Mutating a helical minibinder against a FadR family regulator

The target was a FadR family transcriptional regulator from Pseudomonadota: MSVSSQITSDQSRNGTGSRNGHLPDEIAQDLSAKIASGALSVGDRLPSERDLCTQYAVSRAVVREALSQLKSDGLVAARAGSGVYVTQRDSTNAFRFQNFSVSDLSRLEEAMELLVTIEVAATRIAAKRRTPEDLKRIKRALIGMEYAIASDRLGDEEDYQFHQAIVEATHNQHFISLCQHLEASARNIIRQARSNTRTNHAELLDAVQDEHKAIFKALEDGDEEAAAEAAARHLRNASQRIRIYLASSF

The starting design was a minibinder of 70 residues: NEAKKRRLRRILAAAFELLALPEGEVERREELKRFIRRETKKALAAETDPDERERLEFRVRLVTELVLDP

Predicted structure:
Amino acid sequence: MSVSSQITSDQSRNGTGSRNGHLPDEIAQDLSAKIASGALSVGDRLPSERDLCTQYAVSRAVVREALSQLKSDGLVAARAGSGVYVTQRDSTNAFRFQNFSVSDLSRLEEAMELLVTIEVAATRIAAKRRTPEDLKRIKRALIGMEYAIASDRLGDEEDYQFHQAIVEATHNQHFISLCQHLEASARNIIRQARSNTRTNHAELLDAVQDEHKAIFKALEDGDEEAAAEAAARHLRNASQRIRIYLASSF
Amino acid sequence: NEAKKRRLRRILAAAFELLALPEGEVERREELKRFIRRETKKALAAETDPDERERLEFRVRLVTELVLDP
């Protein structure tokens, strides 16, 4: 008789700090460490997706995302009908970050500086290049955040989609790929900072949505400088909200 | 309080549908715009707490500017 097994099978996504967003990165890091140490050698076959699901107690989707990260890093490759094999010991991906960790604040601040700088530039470019379809996707994400808030949900997925939609409006695959890596790496800390803001600083939620609206307005107008300025203000304020969260965590 | 949240969710769901409809769906689009206008007015009229009214006015403005006044 185990109450914990019922809890783990329940859809308990109700804002109490689910760790599902971190599991792909954690699995990828664990496998990368095994490759680097030689516990998995070049030419070795990885455990199957089924075996990895069992070993790490996660869904197939989580395992596939972890394997995708390893493939993107050049550490493993699929062989049709034979499985996934280690191809090299060291990653060749120049912009691979470790998970954002509160235990390494200087590296977190460096990563946030890069993310802010690149996403401000992407937003400026998006203002020049956006199409009506791009604006429609950005609008949908913005209204989705309002819907999440009205539904007592965190809105972290909708926030992620908002920033992704803006970066896609650059129509530059290199910006899209780089910003996707940066946003994915920061996703868990951003989610925790949003939770802290909702719980402890609810008066800031309207300010956050004002910041998002200002970015959208500048994009709608095609105003590159206004878009960059609105994005910079928002992302600097978001960085400060992360700092407030981290300060309350210690 | 739950009734107010349900009204806001219905308004936002209508905004979602409106954003997804093709421009050629003129009658359905106008029906949704009328629904959004009517229900936001009802929501504002029903809110008597000044702080909650200010927050609601902000959210209503966001919705109407994004979907009614593009």
């Amino acid at each position: 008789m185990s109450v914990s097994s019922q809890i783990t099978s329940d859809q308990s996504r109700n804002g109490t700090g689910s760790r599902n967003g971190h599991l792909p990165d954690e699995i990828a890091q664990d496998l990368s460490a095994k490759i680097a140490s030689g516990a998995l050698s070049v030419g070795d076959r990885l455990p199957s997706e089924r075996d990895l699901c069992t070993q790490y107690a996660v869904s197939r989707a989580v395992v596939r995302e972890a394997l995708s990260q390893l493939k993107s890093d050049g550490l493993v490759a699929a062989r049709a009908g034979s499985g996934v094999y280690v191809t090299q010991r060291d990653s060749t991906n120049a912009f691979r970050f470790q998970n954002f960790s509160v235990s390494d604040l200087s590296r977190l601040e460096e990563a946030m500086e890069l993310l802010v700088t690149i996403e401000v530039a992407a937003t400026r470019i998006a203002a020049k290049r956006r199409t009506p379809e791009d604006l429609k996707r950005i609008k949908r994400a913005l209204i989705g955040m309002e819907y999440a808030i009205a539904s007592d949900r965190l809105g972290d997925e909708e926030d992620y989609q908002f920033h992704q939609a803006i970066v896609e409006a650059t129509h530059n695959q290199h910006f899209i790929s780089l910003c996707q890596h940066l946003e994915a790496s920061a996703r868990n800390i951003i989610r925790q900072a949003r939770s802290n803001t909702r719980t402890n600083h609810a008066e800031l939620l309207d300010a956050v949505q004002d910041e998002h609206k200002a970015i959208f307005k500048a994009l709608e107008d095609g105003d590159e400088e206004a878009a960059a300025e609105a994005a910079a203000r928002h992302l600097r304020n978001a960085s400060q909200r992360i700092r407030i969260y981290l300060a309350s965590s210690f | 309080n739950e009734a107010k949240k349900r009204r806001l969710r219905r308004i936002l769901a209508a905004a979602f549908e409106l954003l997804a409809l093709p421009e050629g769906e003129v009658e359905r689009r106008e029906e949704l715009k009328r629904f959004i206008r009517r229900e936001t007015k009802k929501a504002l009229a029903a809110e008597t707490d000044p702080d909650e009214r200010e927050r609601l006015e902000f959210r209503v403005r966001l919705v109407t500017e994004l979907v009614l006044d593009p």

The site was mostly helical. Target residues Leu142, Ile143, Gly144, Tyr147, Ala150 and Phe216 formed a largely nonpolar surface, bordered by charged residues including Lys139, Arg140, Glu146, Asp152, Asp206, Asp210 and Lys213. Throughout, residues numbered above 100 belong to the target, and the rest to the binder.

The starting binder covered the site with two helices. The first laid Leu8, Arg9, Leu12, Phe16 and Leu19 along the stretch from Lys139 to Ser151, while the third contributed Phe58, Leu62 and Leu66. Salt bridges joined Lys5 to Asp152, Arg59 to Glu146 and Glu65 to Lys213. All structures and outcomes here were computed, and none came from an experiment. Each mutant was built on the running best, initially the starting design, and compared with it.

The first mutant had isoleucine in place of Ala15, a first-helix residue that only grazed Ile143. Predicted affinity was far lower, and the mutation was dropped. No reliable bound arrangement emerged. A branched side chain may have needed more room than the gap between the helices allowed.

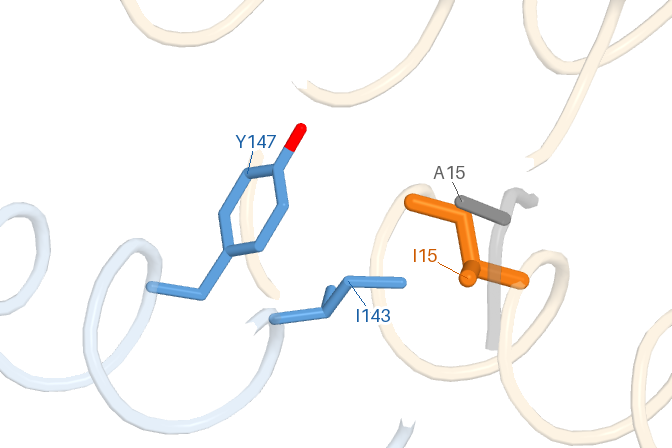
Isoleucine in place of Ala15 near Ile143 and Tyr147, with the old side chain gray, the new one orange and target residues blue. Throughout, dashed lines are the polar contacts of just the one model drawn; the text follows the consensus of the predictions, so the two can differ.

Next came leucine in place of Phe58, lysine in place of Arg61 and glutamate in place of Pro70. Phe58 rested against Gln209 and Asp210, whereas Arg61 in the third helix and Pro70 at the chain's end had no lasting target partners. The mutant ranked about the same and was not kept. Leu58 merely brushed Lys213, and the other two still made no stable contact, suggesting that the ring contributed little in this pose.

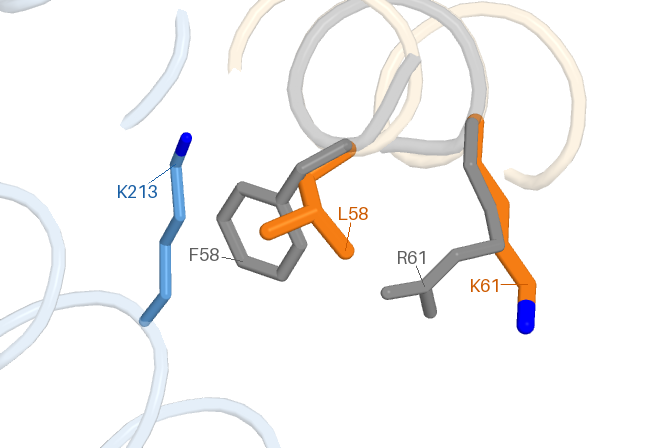
Leucine in place of Phe58 and lysine in place of Arg61 near target Lys213, with the old binder overlaid on the new pose.

Another mutant combined alanine in place of Leu12, which lay against Glu146 and Tyr147, with aspartate in place of Phe58. The predicted effect was strongly negative, and the binder could not be placed with confidence. Alanine removed nonpolar bulk, and aspartate may have brought a negative charge close to Asp210. Either could have been responsible, and both were discarded.

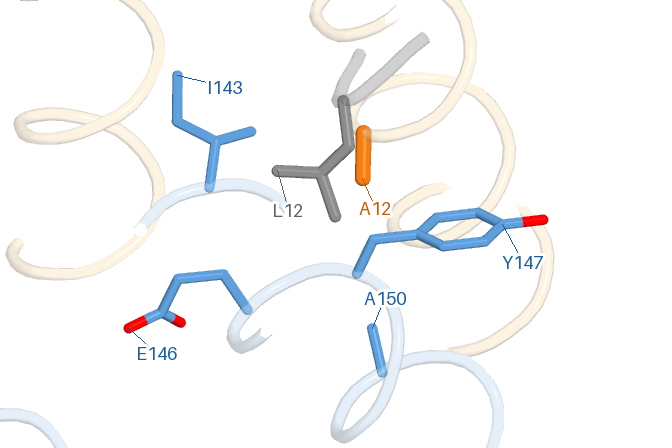
Alanine in place of Leu12, with target Ile143, Glu146, Tyr147 and Ala150.

Threonine in place of Leu19 changed a first-helix residue that leaned on Lys139 and Arg140. This mutant ranked higher and became the running best. Thr19 formed a hydrogen bond to Arg140, and the binder shifted. Arg55 gained a salt bridge to Asp210 and Lys5 reached Ala150, although Glu52 approached the similarly charged Asp206. Leu62 left Lys213, and Leu66 lost both its contact with Phe216 and its backbone hydrogen bond to Lys139. The benefit may have come as much from this repositioning as from the new hydroxyl group.

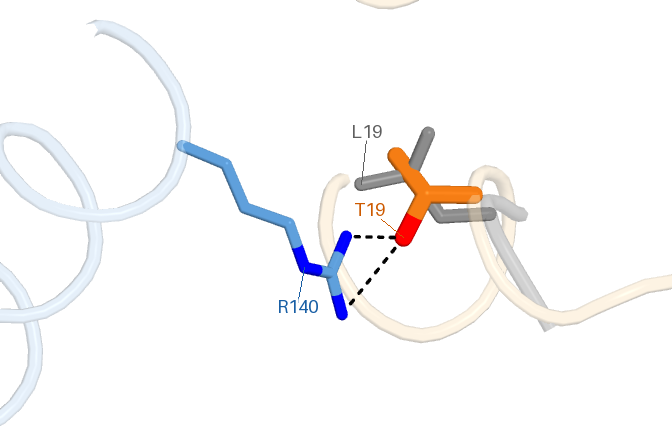
Threonine in place of Leu19 beside target Arg140, with the old binder overlaid on the new pose.

The following mutant had aspartate in place of Glu65, a third-helix residue that now paired with Lys139 and sat near Glu220. It was predicted to weaken binding, so glutamate stayed. Asp65 paired with Lys213 instead, and Phe58 lost a contact with Lys217. Aspartate carries the same charge on a side chain one carbon shorter, so reach probably mattered.

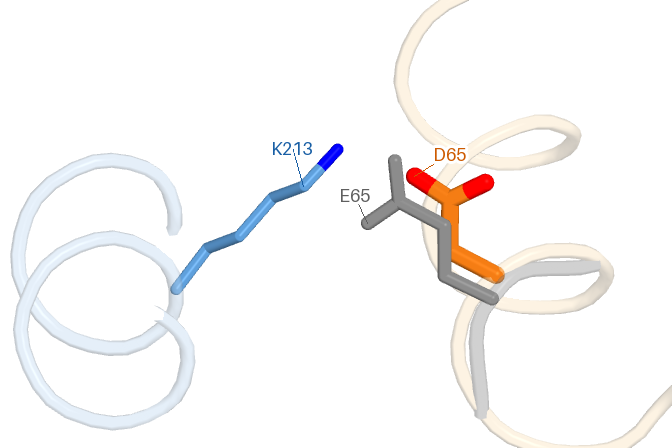
Aspartate in place of Glu65 near target Lys213, with the old binder overlaid on the new pose.

Phenylalanine in place of Leu62 altered the third helix where it met Lys139, Leu142, Ile143 and Phe216. Predicted affinity was lower, and leucine was retained. The ring touched Leu142, Lys213 and Phe216, but the binder moved, separating Lys5 from Ala150 and Phe16 from Tyr147. A bulky, rigid ring apparently fitted here only at a cost to the first helix.

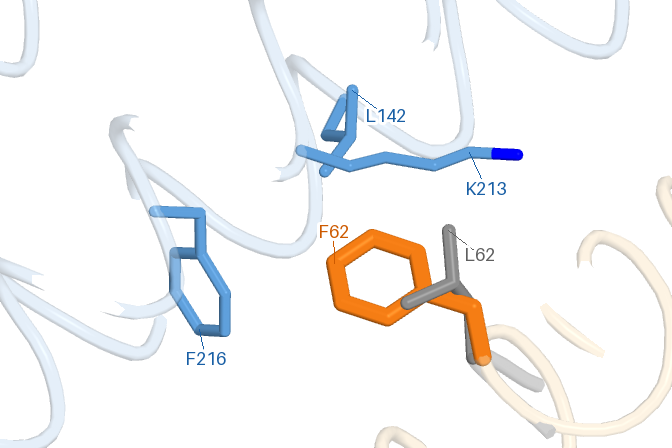
Phenylalanine in place of Leu62 among target Leu142, Lys213 and Phe216, with the old binder overlaid on the new pose.

Tryptophan in place of Phe16 was then paired with aspartate in place of Phe58. Phe16 covered Arg140, Ile143, Gly144 and Tyr147, while Phe58 by now lay against Leu142, Lys213, Phe216 and Lys217. Predicted affinity was essentially unchanged, and the running best stood. Trp16 kept only Arg140, adding a backbone hydrogen bond to it, and Asp58 made a backbone hydrogen bond to Lys213. Ala15 also settled against Ile143. These gains may have offset the lost packing.

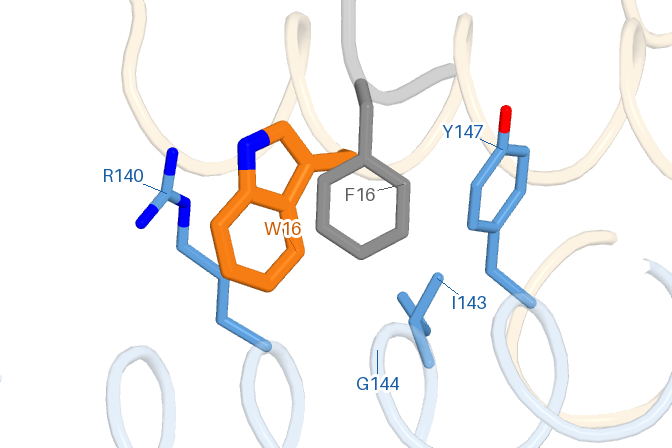
Tryptophan in place of Phe16, with target Arg140, Ile143, Gly144 and Tyr147.

Two third-helix mutations followed, lysine in place of Arg55 and proline in place of Leu66. Arg55 formed salt bridges with Asp206 and Asp210, and Leu66 touched Lys139, Arg140 and Ile143. The pair ranked far lower, gave no dependable complex and was set aside. Proline lacks the amide hydrogen used in helical hydrogen bonds, making it a natural suspect, but lysine might also have bridged the aspartates less well.

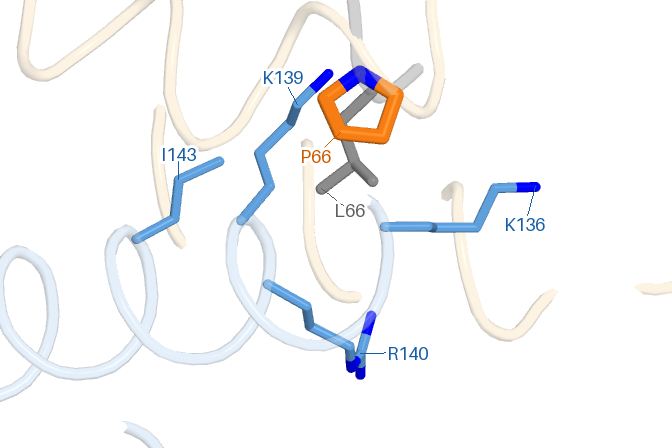
Proline in place of Leu66, overlaid on the earlier pose near target Lys136, Lys139, Arg140 and Ile143.

The next mutant carried methionine in place of Thr40 and aspartate in place of Glu54. Thr40, in the second helix, had no regular contact with the target, and Glu54, in the third, only skimmed Lys213. The predicted effect was positive, and both mutations passed into the running best. Neither new residue engaged the target more than its predecessor, and Leu66 lost contact with Ile143. The contacts did not explain the gain.

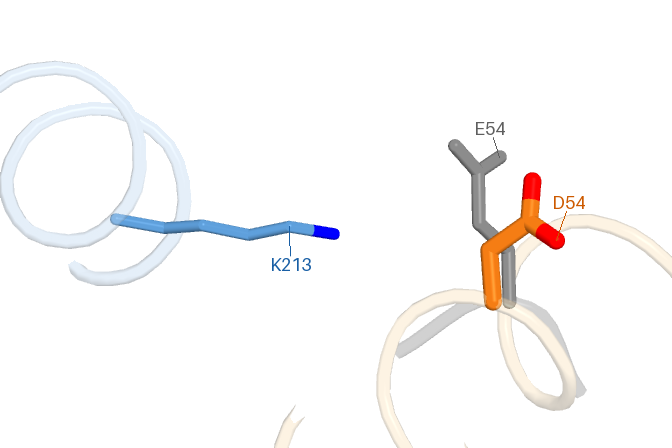
Aspartate in place of Glu54, with target Lys213.

Arginine in place of Leu66 replaced a side chain that now rested on Arg140 alone. It was expected to reduce affinity sharply and was not adopted. No trustworthy pose was found, plausibly because a positive charge was unwelcome beside Lys139 and Arg140.

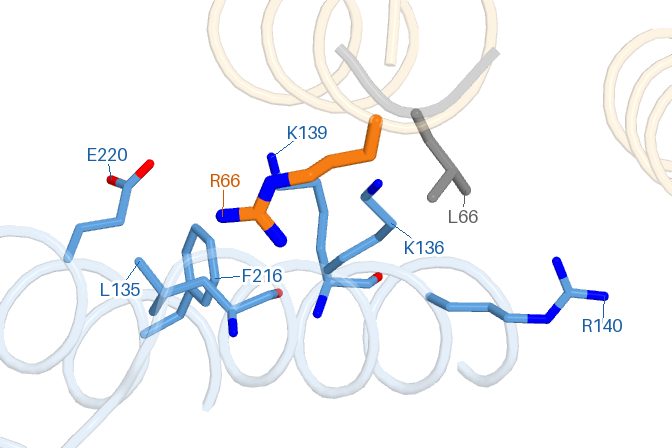
Arginine in place of Leu66, overlaid on the earlier pose near target Lys136, Lys139, Arg140 and Phe216.

Back on the first helix, lysine in place of Leu12 came with valine in place of Ala13. Both old residues touched Tyr147, and Leu12 also met Glu146. Predicted affinity fell steeply, leaving the running best unchanged. The binding mode was uncertain. Partly burying a charge or crowding the tyrosine with valine could each have contributed.

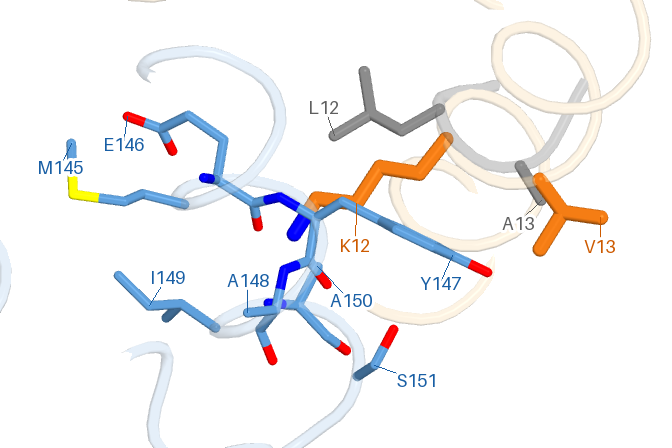
Lysine in place of Leu12 and valine in place of Ala13, overlaid on the earlier pose near target Glu146, Tyr147 and Ala150.

Lysine in place of Arg9 was combined with glutamate in place of Arg55. Arg9 lay along Tyr147, Ala150 and Ser151 and donated a hydrogen bond to the backbone of Ala150, while Arg55 still bridged Asp206 and Asp210. This mutant ranked much lower and was discarded. Lys9 kept Ala150 and Ser151 but lost Tyr147 and the hydrogen bond. Glu55 found a salt bridge with Lys213, yet sat near the negative Asp210. Phe58 also slipped off Lys217, and Arg59 no longer packed against Glu146. Reversing a charge at an acidic patch was a likely cause, though its share could not be separated.

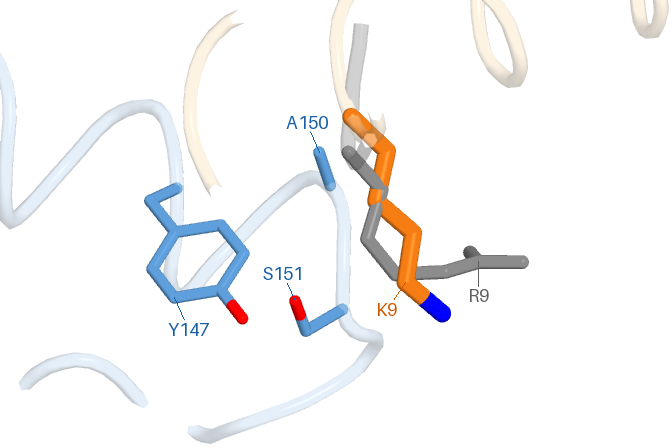
Lysine in place of Arg9, with target Tyr147, Ala150 and Ser151.

Tyrosine in place of Glu65 revisited the residue that lay against Lys139 and paired with its charge. The mutation was predicted to weaken binding greatly, and glutamate again remained. No convincing complex was modelled. As with aspartate, losing the Lys139 salt bridge may have mattered, and the large ring may also have been hard to accommodate.

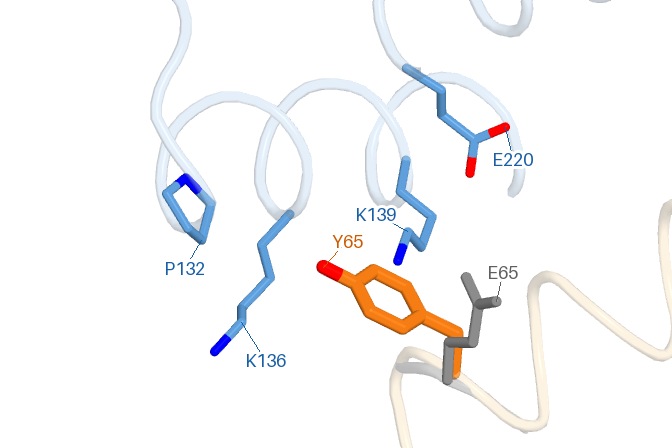
Tyrosine in place of Glu65, overlaid on the earlier pose near target Lys136, Lys139 and Glu220.

A triple mutant had leucine in place of Thr19, alanine in place of Lys42 and methionine in place of Leu62. Thr19 was hydrogen-bonded to Arg140, Lys42 in the second helix had no consistent target partner, and Leu62 touched Lys139, Leu142, Ile143 and Phe216. Predicted affinity was far higher, making this the running best. Leu19 rested on Arg140 without the hydrogen bond, Ala42 stayed out of the interface, and Met62 met Lys139, Ile143 and Phe216. Leu66 regained Lys139, while Arg9 lost Tyr147. Flexible, unbranched methionine may have suited this surface better than leucine or phenylalanine, but no single mutation could be credited.

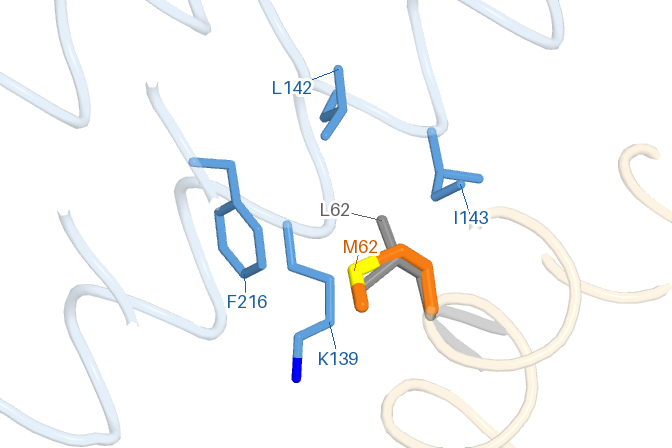
Methionine in place of Leu62, with target Lys139, Leu142, Ile143 and Phe216.

Glutamate in place of Leu12 was tried alongside phenylalanine in place of Leu19. The first leucine touched Glu146 and Tyr147, and the second Arg140. Together they were expected to reduce affinity severely, and neither was kept. The pose could not be established. Glutamate may have been repelled by Glu146, and the ring at position 19 could have added crowding.

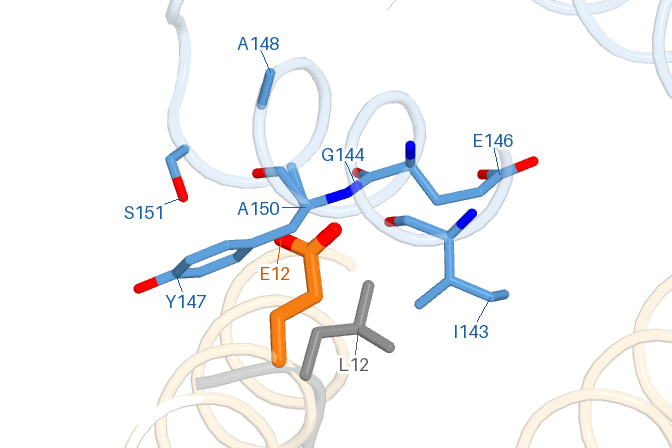
Glutamate in place of Leu12, overlaid on the earlier pose near target Ile143, Glu146, Tyr147 and Ala150.

Another mutant brought together isoleucine in place of Arg9, tryptophan in place of Phe16 and isoleucine in place of Leu19. Arg9 held Ala150 and Ser151, Phe16 covered its patch around Gly144, and Leu19 met Arg140. It ranked far lower and was not carried forward. Ile9 touched only Ala150, without a hydrogen bond, Trp16 lost Ile143, and Ile19 scarcely reached Arg140. Lys5 also left Ala150, and Arg59 approached the positive Lys213. Since tryptophan had been tolerated in an earlier combination, the isoleucines were plausible causes, though neither was tested alone.

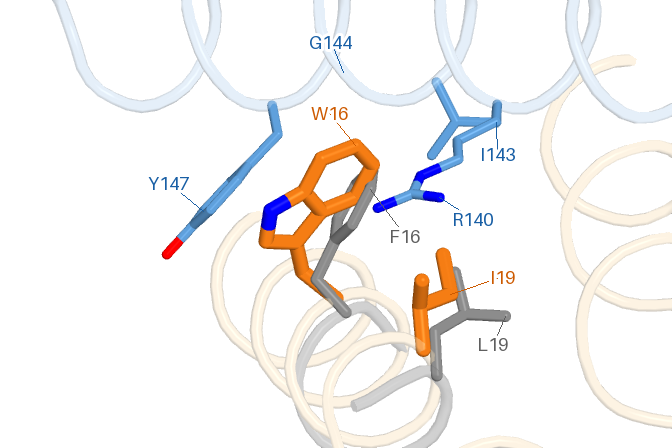
Tryptophan in place of Phe16 and isoleucine in place of Leu19, with target Arg140, Ile143, Gly144 and Tyr147.

The best design overall carried Met40, Ala42, Asp54 and Met62, with position 19 back at leucine. It ranked far higher than the start, and its interface was predicted with confidence. Its sequence was: NEAKKRRLRRILAAAFELLALPEGEVERREELKRFIRREMKAALAAETDPDERDRLEFRVRMVTELVLDP

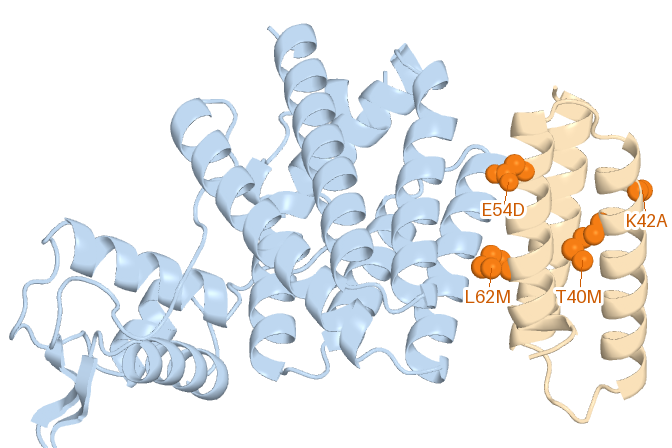
The whole final complex, with the target pale blue, the binder pale orange and side chains that differ from the start as orange spheres.

The predictions favored a binder with two helices pressing nonpolar side chains onto the target. On the first, Leu8, Leu12 and an aromatic residue at 16 covered the surface from Arg140 to Ala150, with small alanines alongside at 13 and 15. Every mutant that shortened or charged Leu12 ranked far lower, though each carried a second mutation. Position 19 accepted leucine or threonine against Arg140, depending on context. On the third helix, the predictions favored a flexible nonpolar residue at 62 and leucine at 66, while Phe58 appeared more replaceable than its contacts suggested.

Around that core, the favored design matched the target's polar groups: Lys5 to Asp152, Arg9 to the Ala150 backbone, Arg55 to Asp206 and Asp210, Arg59 to Glu146, Arg61 to Glu220 and Glu65 to Lys139. Single mutants argued against isoleucine at 15, phenylalanine at 62, aspartate or tyrosine at 65 and arginine at 66. With less certainty, the predictions for combined mutants also disfavored an acid at 55, proline at 66 and replacing Arg9.